Side-chain swaps in an antibody against a Pseudomonas DUF2591 protein

A methionine at the very start of the target chain meets the antibody in two ways, resting against an aromatic ring and forming a backbone hydrogen bond. The target is a DUF2591 domain-containing protein from Pseudomonas, and the rest of the site is mostly helices and strands. All complexes here are models, and all binding outcomes are predicted from them, not measured.

Target sequence: MNDCELLDLAAKAAGIDLEENRHCPSGGIWIVDKKSGLDVIWSPLTNDGDAMRLATSLQLSILWFTNLQYVMVERRGFGENIGWTEDADRGGALRRAITVVAAQIGTTFP

Starting antibody Fv: VH: QVQLVQSGAEVKKPGASVKVSCKAFGYNVLSYPTHWVRQAPGQGLEWVGWIKFFTGATNYAQKFQGRVTMTRDTSISTAYMELSRLRSDDTAVYYCARENRYFFFLDIWGQGTMVTVSS VL: DIQMTQSPSSVSASVGDRVTIACRASESIDNLLNWYQQRPGKAPQLLIYAANNLASGVPSRFSGSGSGTDFTLTINSLQPEDFATYYCQQYKTRPLTFGGGTKLEIK

A model of the two together, with the target as the first chain:
């Protein structure tokens, strides 16, 4: 499953409107912002704000397994753990775990 | 009833490849890593690697890197392990096992698949 | 790789006996150690996780202890179904590694 597929499903889970001819530029996906009506890039894999808002909107739990260098994100029957090798990679691991769990939830919508 | 059901025994010649299947029942495969562990006759357990069903991401023990390929088909809840360039010391029972996502132990094991590599 | 050394490799005991199995890691693994039971011809089953926690459905005659490098599995008052091979397994680092096993045989 590629990043564009993950972002599509994650947006579905969060109730985010996808741009009609949507494209996935580097690390993100075009969406329609409901408040402004404008097309914006939504980037939970690379942007901390987008990831945190996604985790908040879906009420995701975050669990750190520091001795294993893994972070787990979960909600009810859904979960994902992502490992890191260097401390600087922890943010990327968390953002990916958030996005994957959101995408898992997104598979339950029509 | 949570279970893993594996494909039947295989006999192969050196140099061939084998592909073992592991079908999951009674749980959401998308949320659990699946591991492969082998056991040579009369020997202990050896970790081969894992695959994540949802993303297809894999991690292999260094010993098997370049010879093992783990894949899955999410539509039938089935994981696969393929081992190539077989040699006699690859003769073993191959198990699939589910990783518990909270505690990282292998909580559900398949029944095992005997792979025999002989001339 | 973290090497796991089990001792003894085999032990003969009678129903009702107390048996202790040792497992040593080549470096500290904190409490990140599991114990598995494997009956002849069967897949392994989880017995103990995180050094000292009984898995669901495991009788209280089983217990685990230790941290760091030295761990033990204890079976109080052996039952006929306990004659099996026992494996420790570390999960602090990859590759995951198992001990060589301890075969528990009826005397």

Antibody residues are labeled VH or VL and numbered sequentially along each chain. Each mutant is made from, and compared with, the best design so far, called the reference.

The first swap is VH Y102->R in CDR-H3, where the tyrosine lies against target M72 and hydrogen bonds to E74. Computed binding goes up, and the mutant becomes the reference. Arginine keeps the M72 contact and forms a salt bridge with E74, so charge pairing is the likely benefit. Neighboring VH R101 also gains contacts with target G79 and N81.

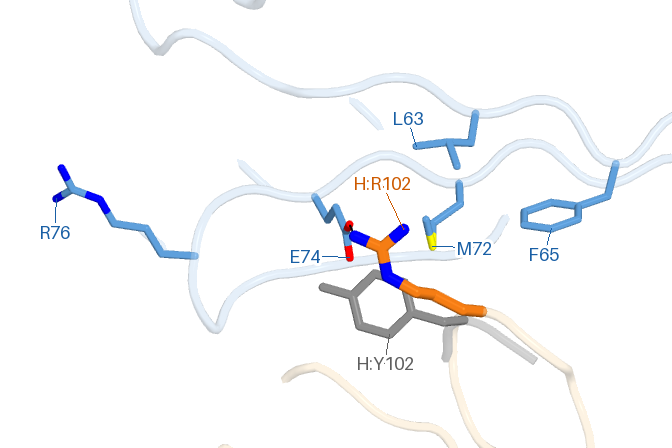
VH Y102->R, with the old side chain gray, the new one orange, and target residues including M72 and E74 blue. Each close-up shows one of several predicted models, with close polar atoms joined by dashes; some don't hold up in repeat predictions, and the text doesn't count them.

VL L32->F replaces a CDR-L1 leucine resting on the target's helical N67 and L68. The calculation favors it, and it is kept. The ring touches the same two residues, perhaps covering them more fully.

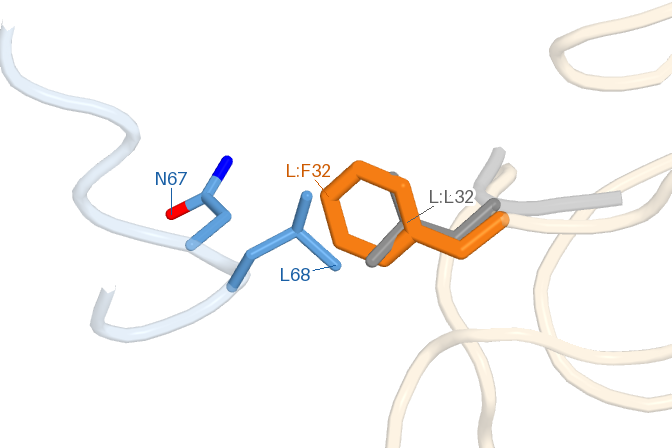
VL L32->F beside target N67 and L68.

Next, VH E99->L and VL R94->K change residues that only graze target N81 and Y70, respectively. This is a better predicted binder, and both swaps carry forward. The lysine hydrogen bonds to Y70, while the leucine has no lasting target contact. Either the new bond or the removal of an acid near an acidic target surface could help.

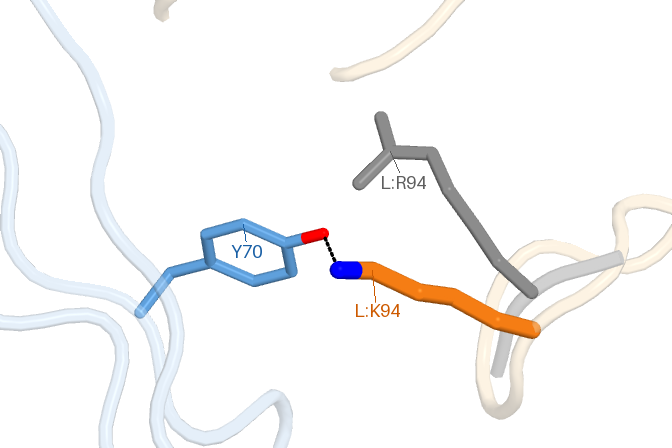
VL R94->K beside target Y70.

VH T55->V is paired with VH F104->H. The threonine touches target V100 and bonds backbone to backbone with M1, while the phenylalanine covers target F65, L68 and Y70. Computed binding goes down, so the reference stands. Valine keeps the backbone bond but loses V100. Histidine keeps all three neighbors and adds a hydrogen bond to Y70, which may not repay putting a polar ring on a greasy patch.

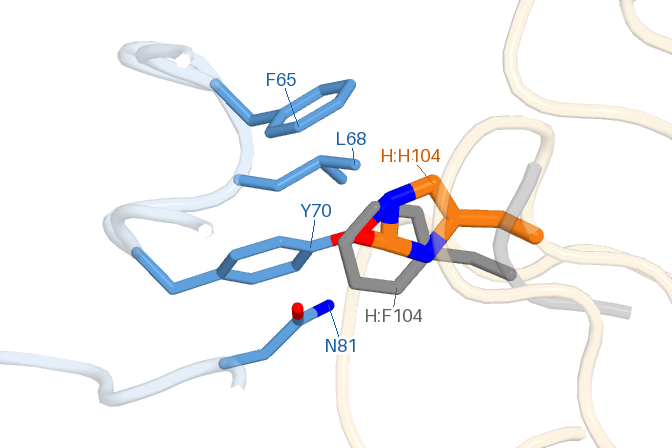
VH F104->H among target F65, L68 and Y70.

VH F54->Y adds a hydroxyl to the CDR-H2 ring nestled against target M1 and the helical V100, A103, Q104 and T107. It is strongly disfavored by the calculation and discarded. No reliable bound arrangement emerges, suggesting that this niche lacks room or a bonding partner for the hydroxyl.

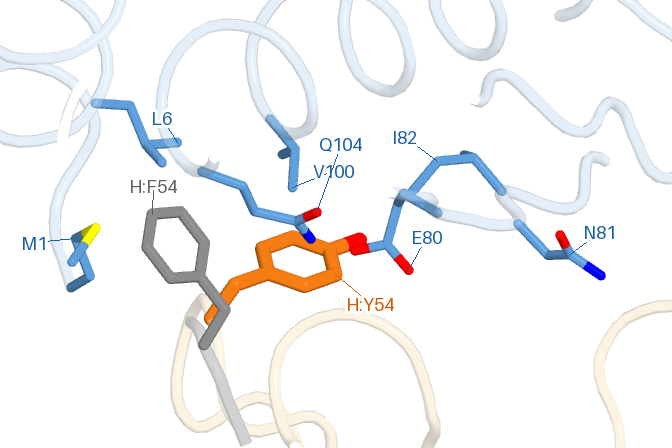
VH F54->Y, overlaid on the reference pose, near target M1, V100 and Q104.

Another mutant combines VH F54->Y, R101->F and F104->Q with VL F32->V. Besides three contacting rings, this replaces an arginine that pairs with target E74, touches G79 and makes a backbone hydrogen bond to N81. Computed binding falls steeply. The model cannot place the antibody with confidence, which the tyrosine alone could explain.

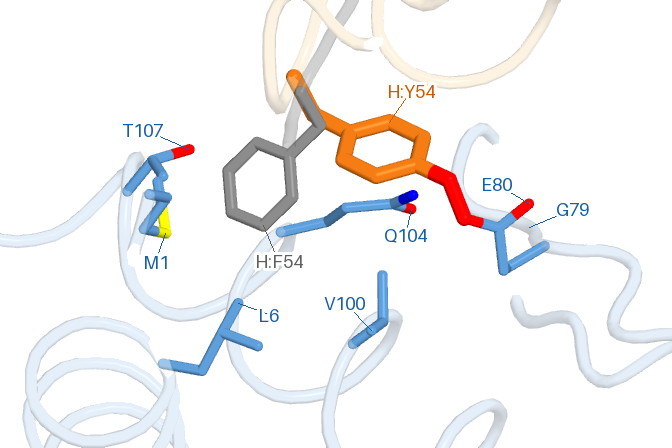
VH F54->Y near target M1, V100 and T107.

VH L30->V alters a residue whose backbone bonds to target Q104, and VH F104->Y alters the ring on F65, L68 and Y70. The result is a poorer predicted binder. Valine preserves the backbone bond. Tyrosine keeps Y70 and bonds to target N81 but leaves F65 and L68, a plausible source of the loss.

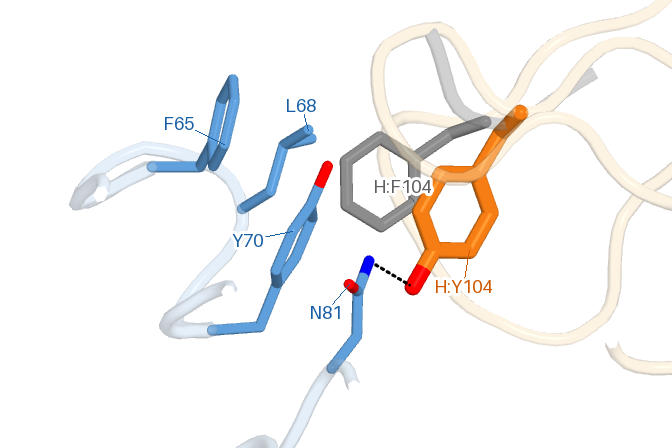
VH F104->Y with target F65, L68, Y70 and N81.

VH S31->A, F54->L and R101->F come together with VL F32->Y. The serine hydrogen bonds to target G77, G79 and Q104, and the others meet the V100 niche, E74 and L68, respectively. The calculation heavily disfavors the set. With no dependable pose, the blame cannot be divided.

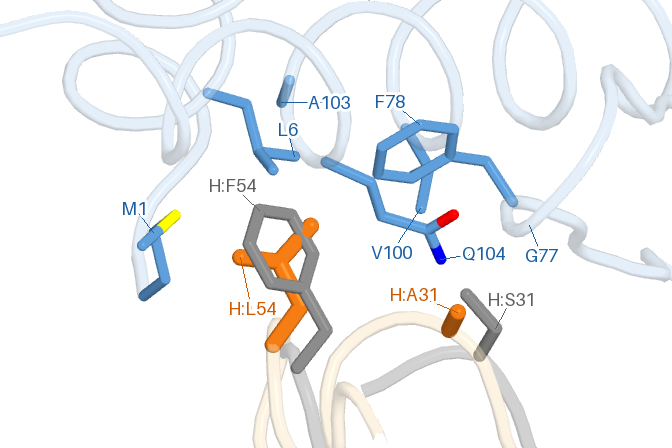
VH F54->L and S31->A near target G77, V100 and Q104.

The next mutant carries VH P33->A, R101->F and F104->L, plus VL K94->R. The proline has no stable target contact, the arginine pairs with target E74, and the phenylalanine and lysine both meet Y70. Computed binding drops. VH F101 touches target M72 and G79 without the salt bridge or backbone bond, VH L104 keeps only Y70, and VL R94 loses its hold. The missing polar bonds may matter, though no swap is isolated.

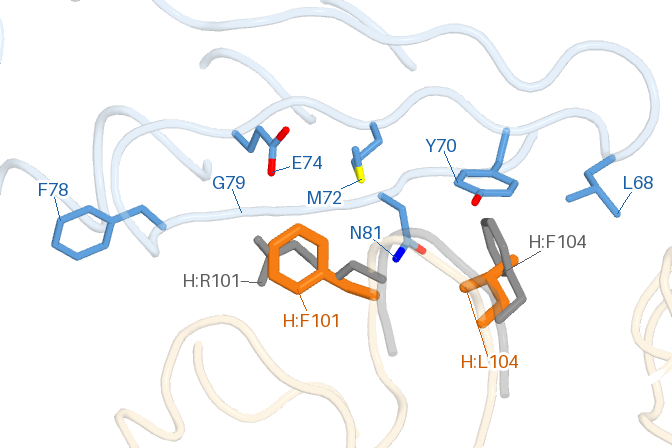
VH R101->F and F104->L with target Y70, M72 and E74.

VH F53->L, at a position without steady target contact, accompanies VH F104->L on the target's F65, L68 and Y70 patch. Computed binding is about level, and the reference stays. VH L104 only brushes target L68 and N81, so the contacts do not explain this tolerance. It cautions against blaming earlier losses solely on reduced packing here.

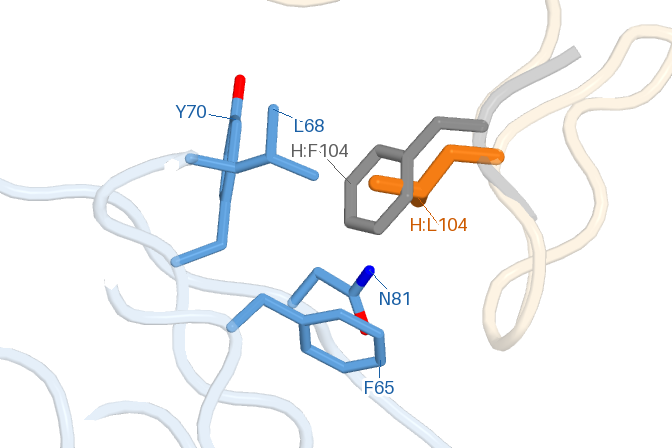
VH F104->L among target F65, L68, Y70 and N81.

VH L30->Y, R102->Q and F104->Y join VL Y91->P. The old residues engage target Q104, E74, the F65 patch and L68, in that order. This is a far poorer predicted binder. The Q104 bond survives, but glutamine gives up the salt bridge, VH Y104 again leaves F65 and L68, and proline scarcely reaches L68. These losses probably add up.

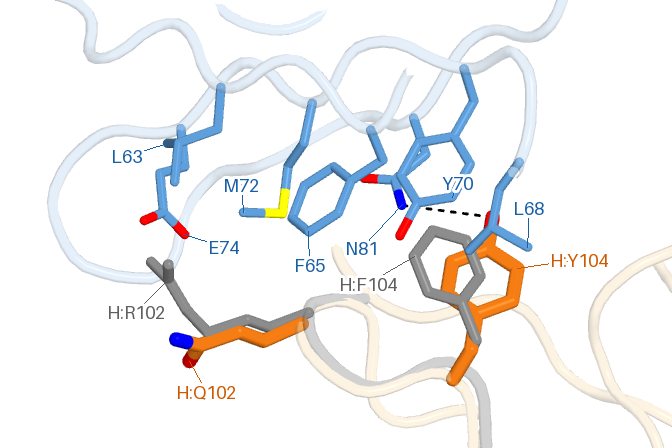
VH F104->Y and R102->Q with target F65, Y70 and E74.

VH S31->G, Y32->L, P33->A and F105->S are made together. Only the serine at VH 31 has steady target contacts, with G77, F78, G79 and Q104. Computed binding rises, and all four swaps enter the reference. Glycine merely skims G79 and Q104, and the other three still lack steady contacts, but VH R101 now lies against target E80 and N81. The loops may settle differently, although no single swap can be credited.

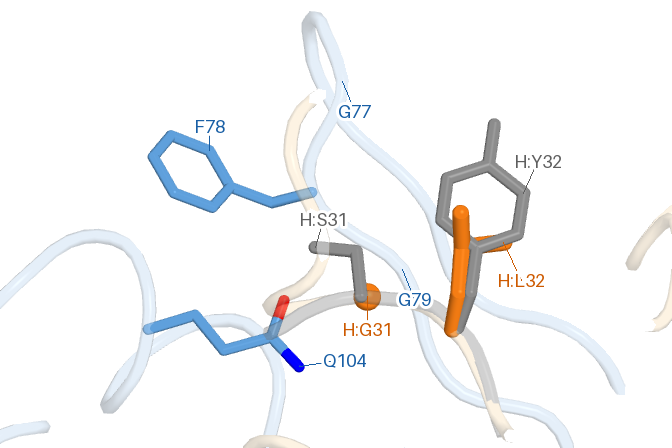
VH S31->G and Y32->L near target G77, F78, G79 and Q104.

On its own, VL F32->Y modifies the ring on target N67 and L68. The calculation has no clear preference, so phenylalanine remains. The contacts are unchanged, and this position apparently has room for a hydroxyl.

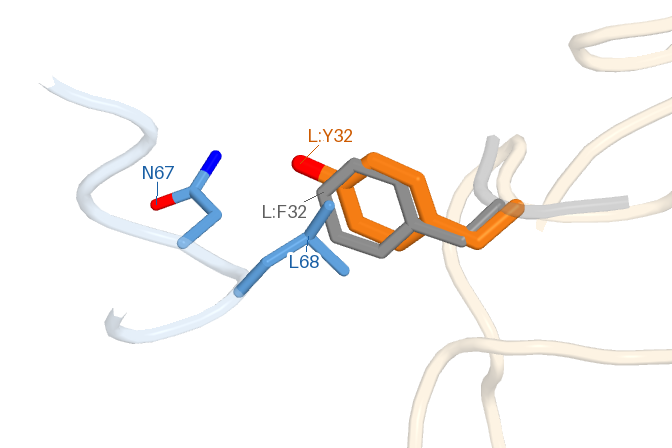
VL F32->Y beside target N67 and L68.

VH L30->Y, R101->L and R102->V are combined with VL F32->W. Both arginines pair with target E74, while the leucine bonds to Q104 and the ring covers N67 and L68. Computed binding goes down sharply. No trustworthy pose is found, and losing both positive charges at E74 is a reasonable suspect.

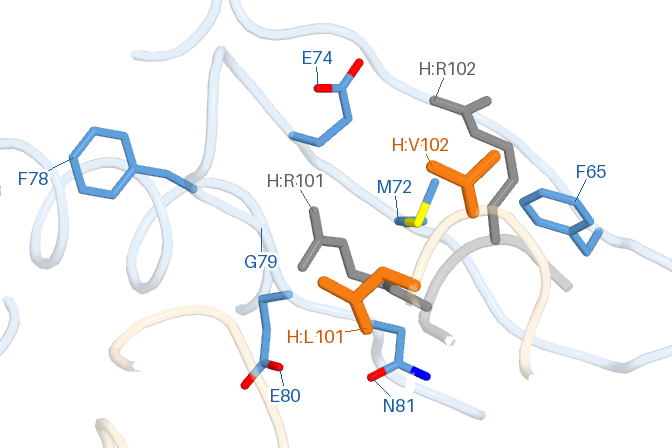
VH R101->L and R102->V with target M72, E74 and N81.

VH L30->P changes the residue whose backbone bonds to target Q104. The mutant is a much poorer predicted binder. That bond disappears, as do the contacts of VH R101 with target E80 and VH F104 with F65. Proline has no amide hydrogen and restricts the backbone, so it probably breaks the bond and distorts the loop.

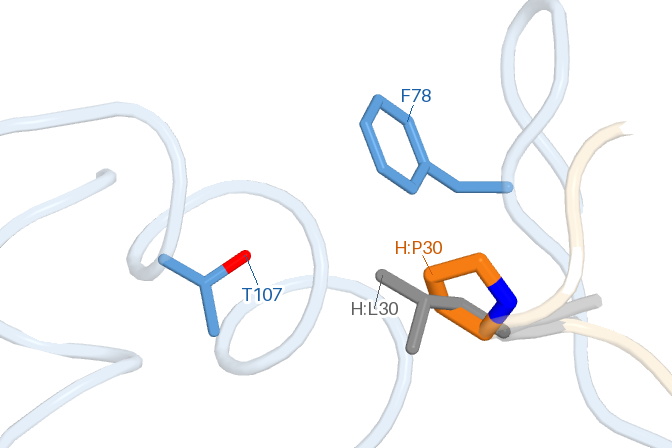
VH L30->P near target F78 and T107.

VL F32->L puts the starting residue back against target N67 and L68. The calculation disfavors it. Leucine touches the same pair, supporting the idea that a broad aromatic face covers them better.

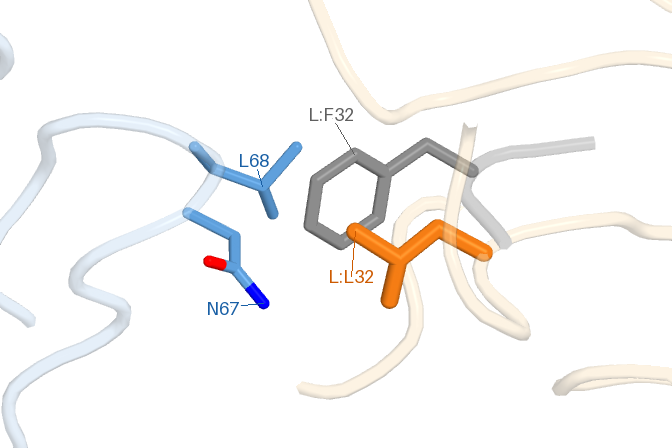
VL F32->L beside target N67 and L68.

VH G31->A, F54->L and F104->M are tried with VL K92->R. The two rings occupy the target's V100 niche and F65 patch, while the glycine and lysine make only glancing contact. Computed binding plunges, and the pose is uncertain. Every mutant lacking VH F54 behaves this way, though leucine there is never tested alone.

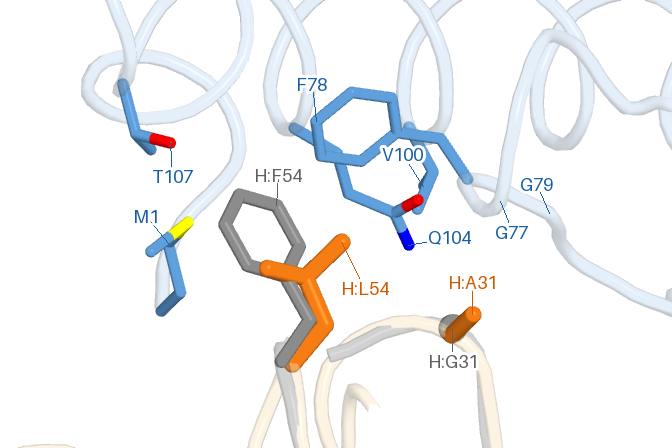
VH F54->L and G31->A, overlaid on the reference pose, near target M1, G79 and V100.

The best design overall carries VH S31->G, Y32->L, P33->A, E99->L, Y102->R and F105->S, with VL L32->F and R94->K. It is a far better predicted binder than the start, with a confidently modeled interface.

Final sequence: VH: QVQLVQSGAEVKKPGASVKVSCKAFGYNVLGLATHWVRQAPGQGLEWVGWIKFFTGATNYAQKFQGRVTMTRDTSISTAYMELSRLRSDDTAVYYCARLNRRFFSLDIWGQGTMVTVSS VL: DIQMTQSPSSVSASVGDRVTIACRASESIDNFLNWYQQRPGKAPQLLIYAANNLASGVPSRFSGSGSGTDFTLTINSLQPEDFATYYCQQYKTKPLTFGGGTKLEIK

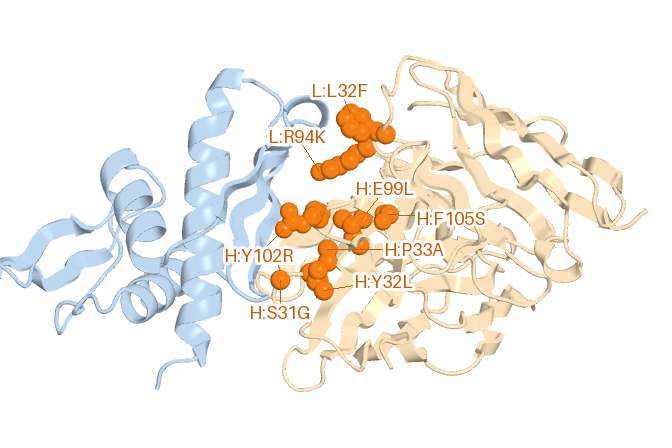
The final complex, with the target pale blue, the antibody pale orange and changed side chains as orange spheres.

For this target, the predictions favor phenylalanine at VH 54, against target M1 and the V100 helix, and a VH 30 backbone free to bond with Q104. Along the acidic strands they favor positive charge, with arginines at VH 101 and 102 meeting target E74. The unvaried VH K52 pairs with E80 in the same manner.

Around target L68, they favor phenylalanine or tyrosine at VL 32, alongside VL Y91 and a nonpolar residue at VH 104. Phenylalanine serves at VH 104, and leucine is tolerated in one pairing. The clearest swaps to avoid are tyrosine at VH 54 and proline at VH 30. Removing either arginine or making VH 104 polar also looks unfavorable, though that evidence comes only from combined swaps.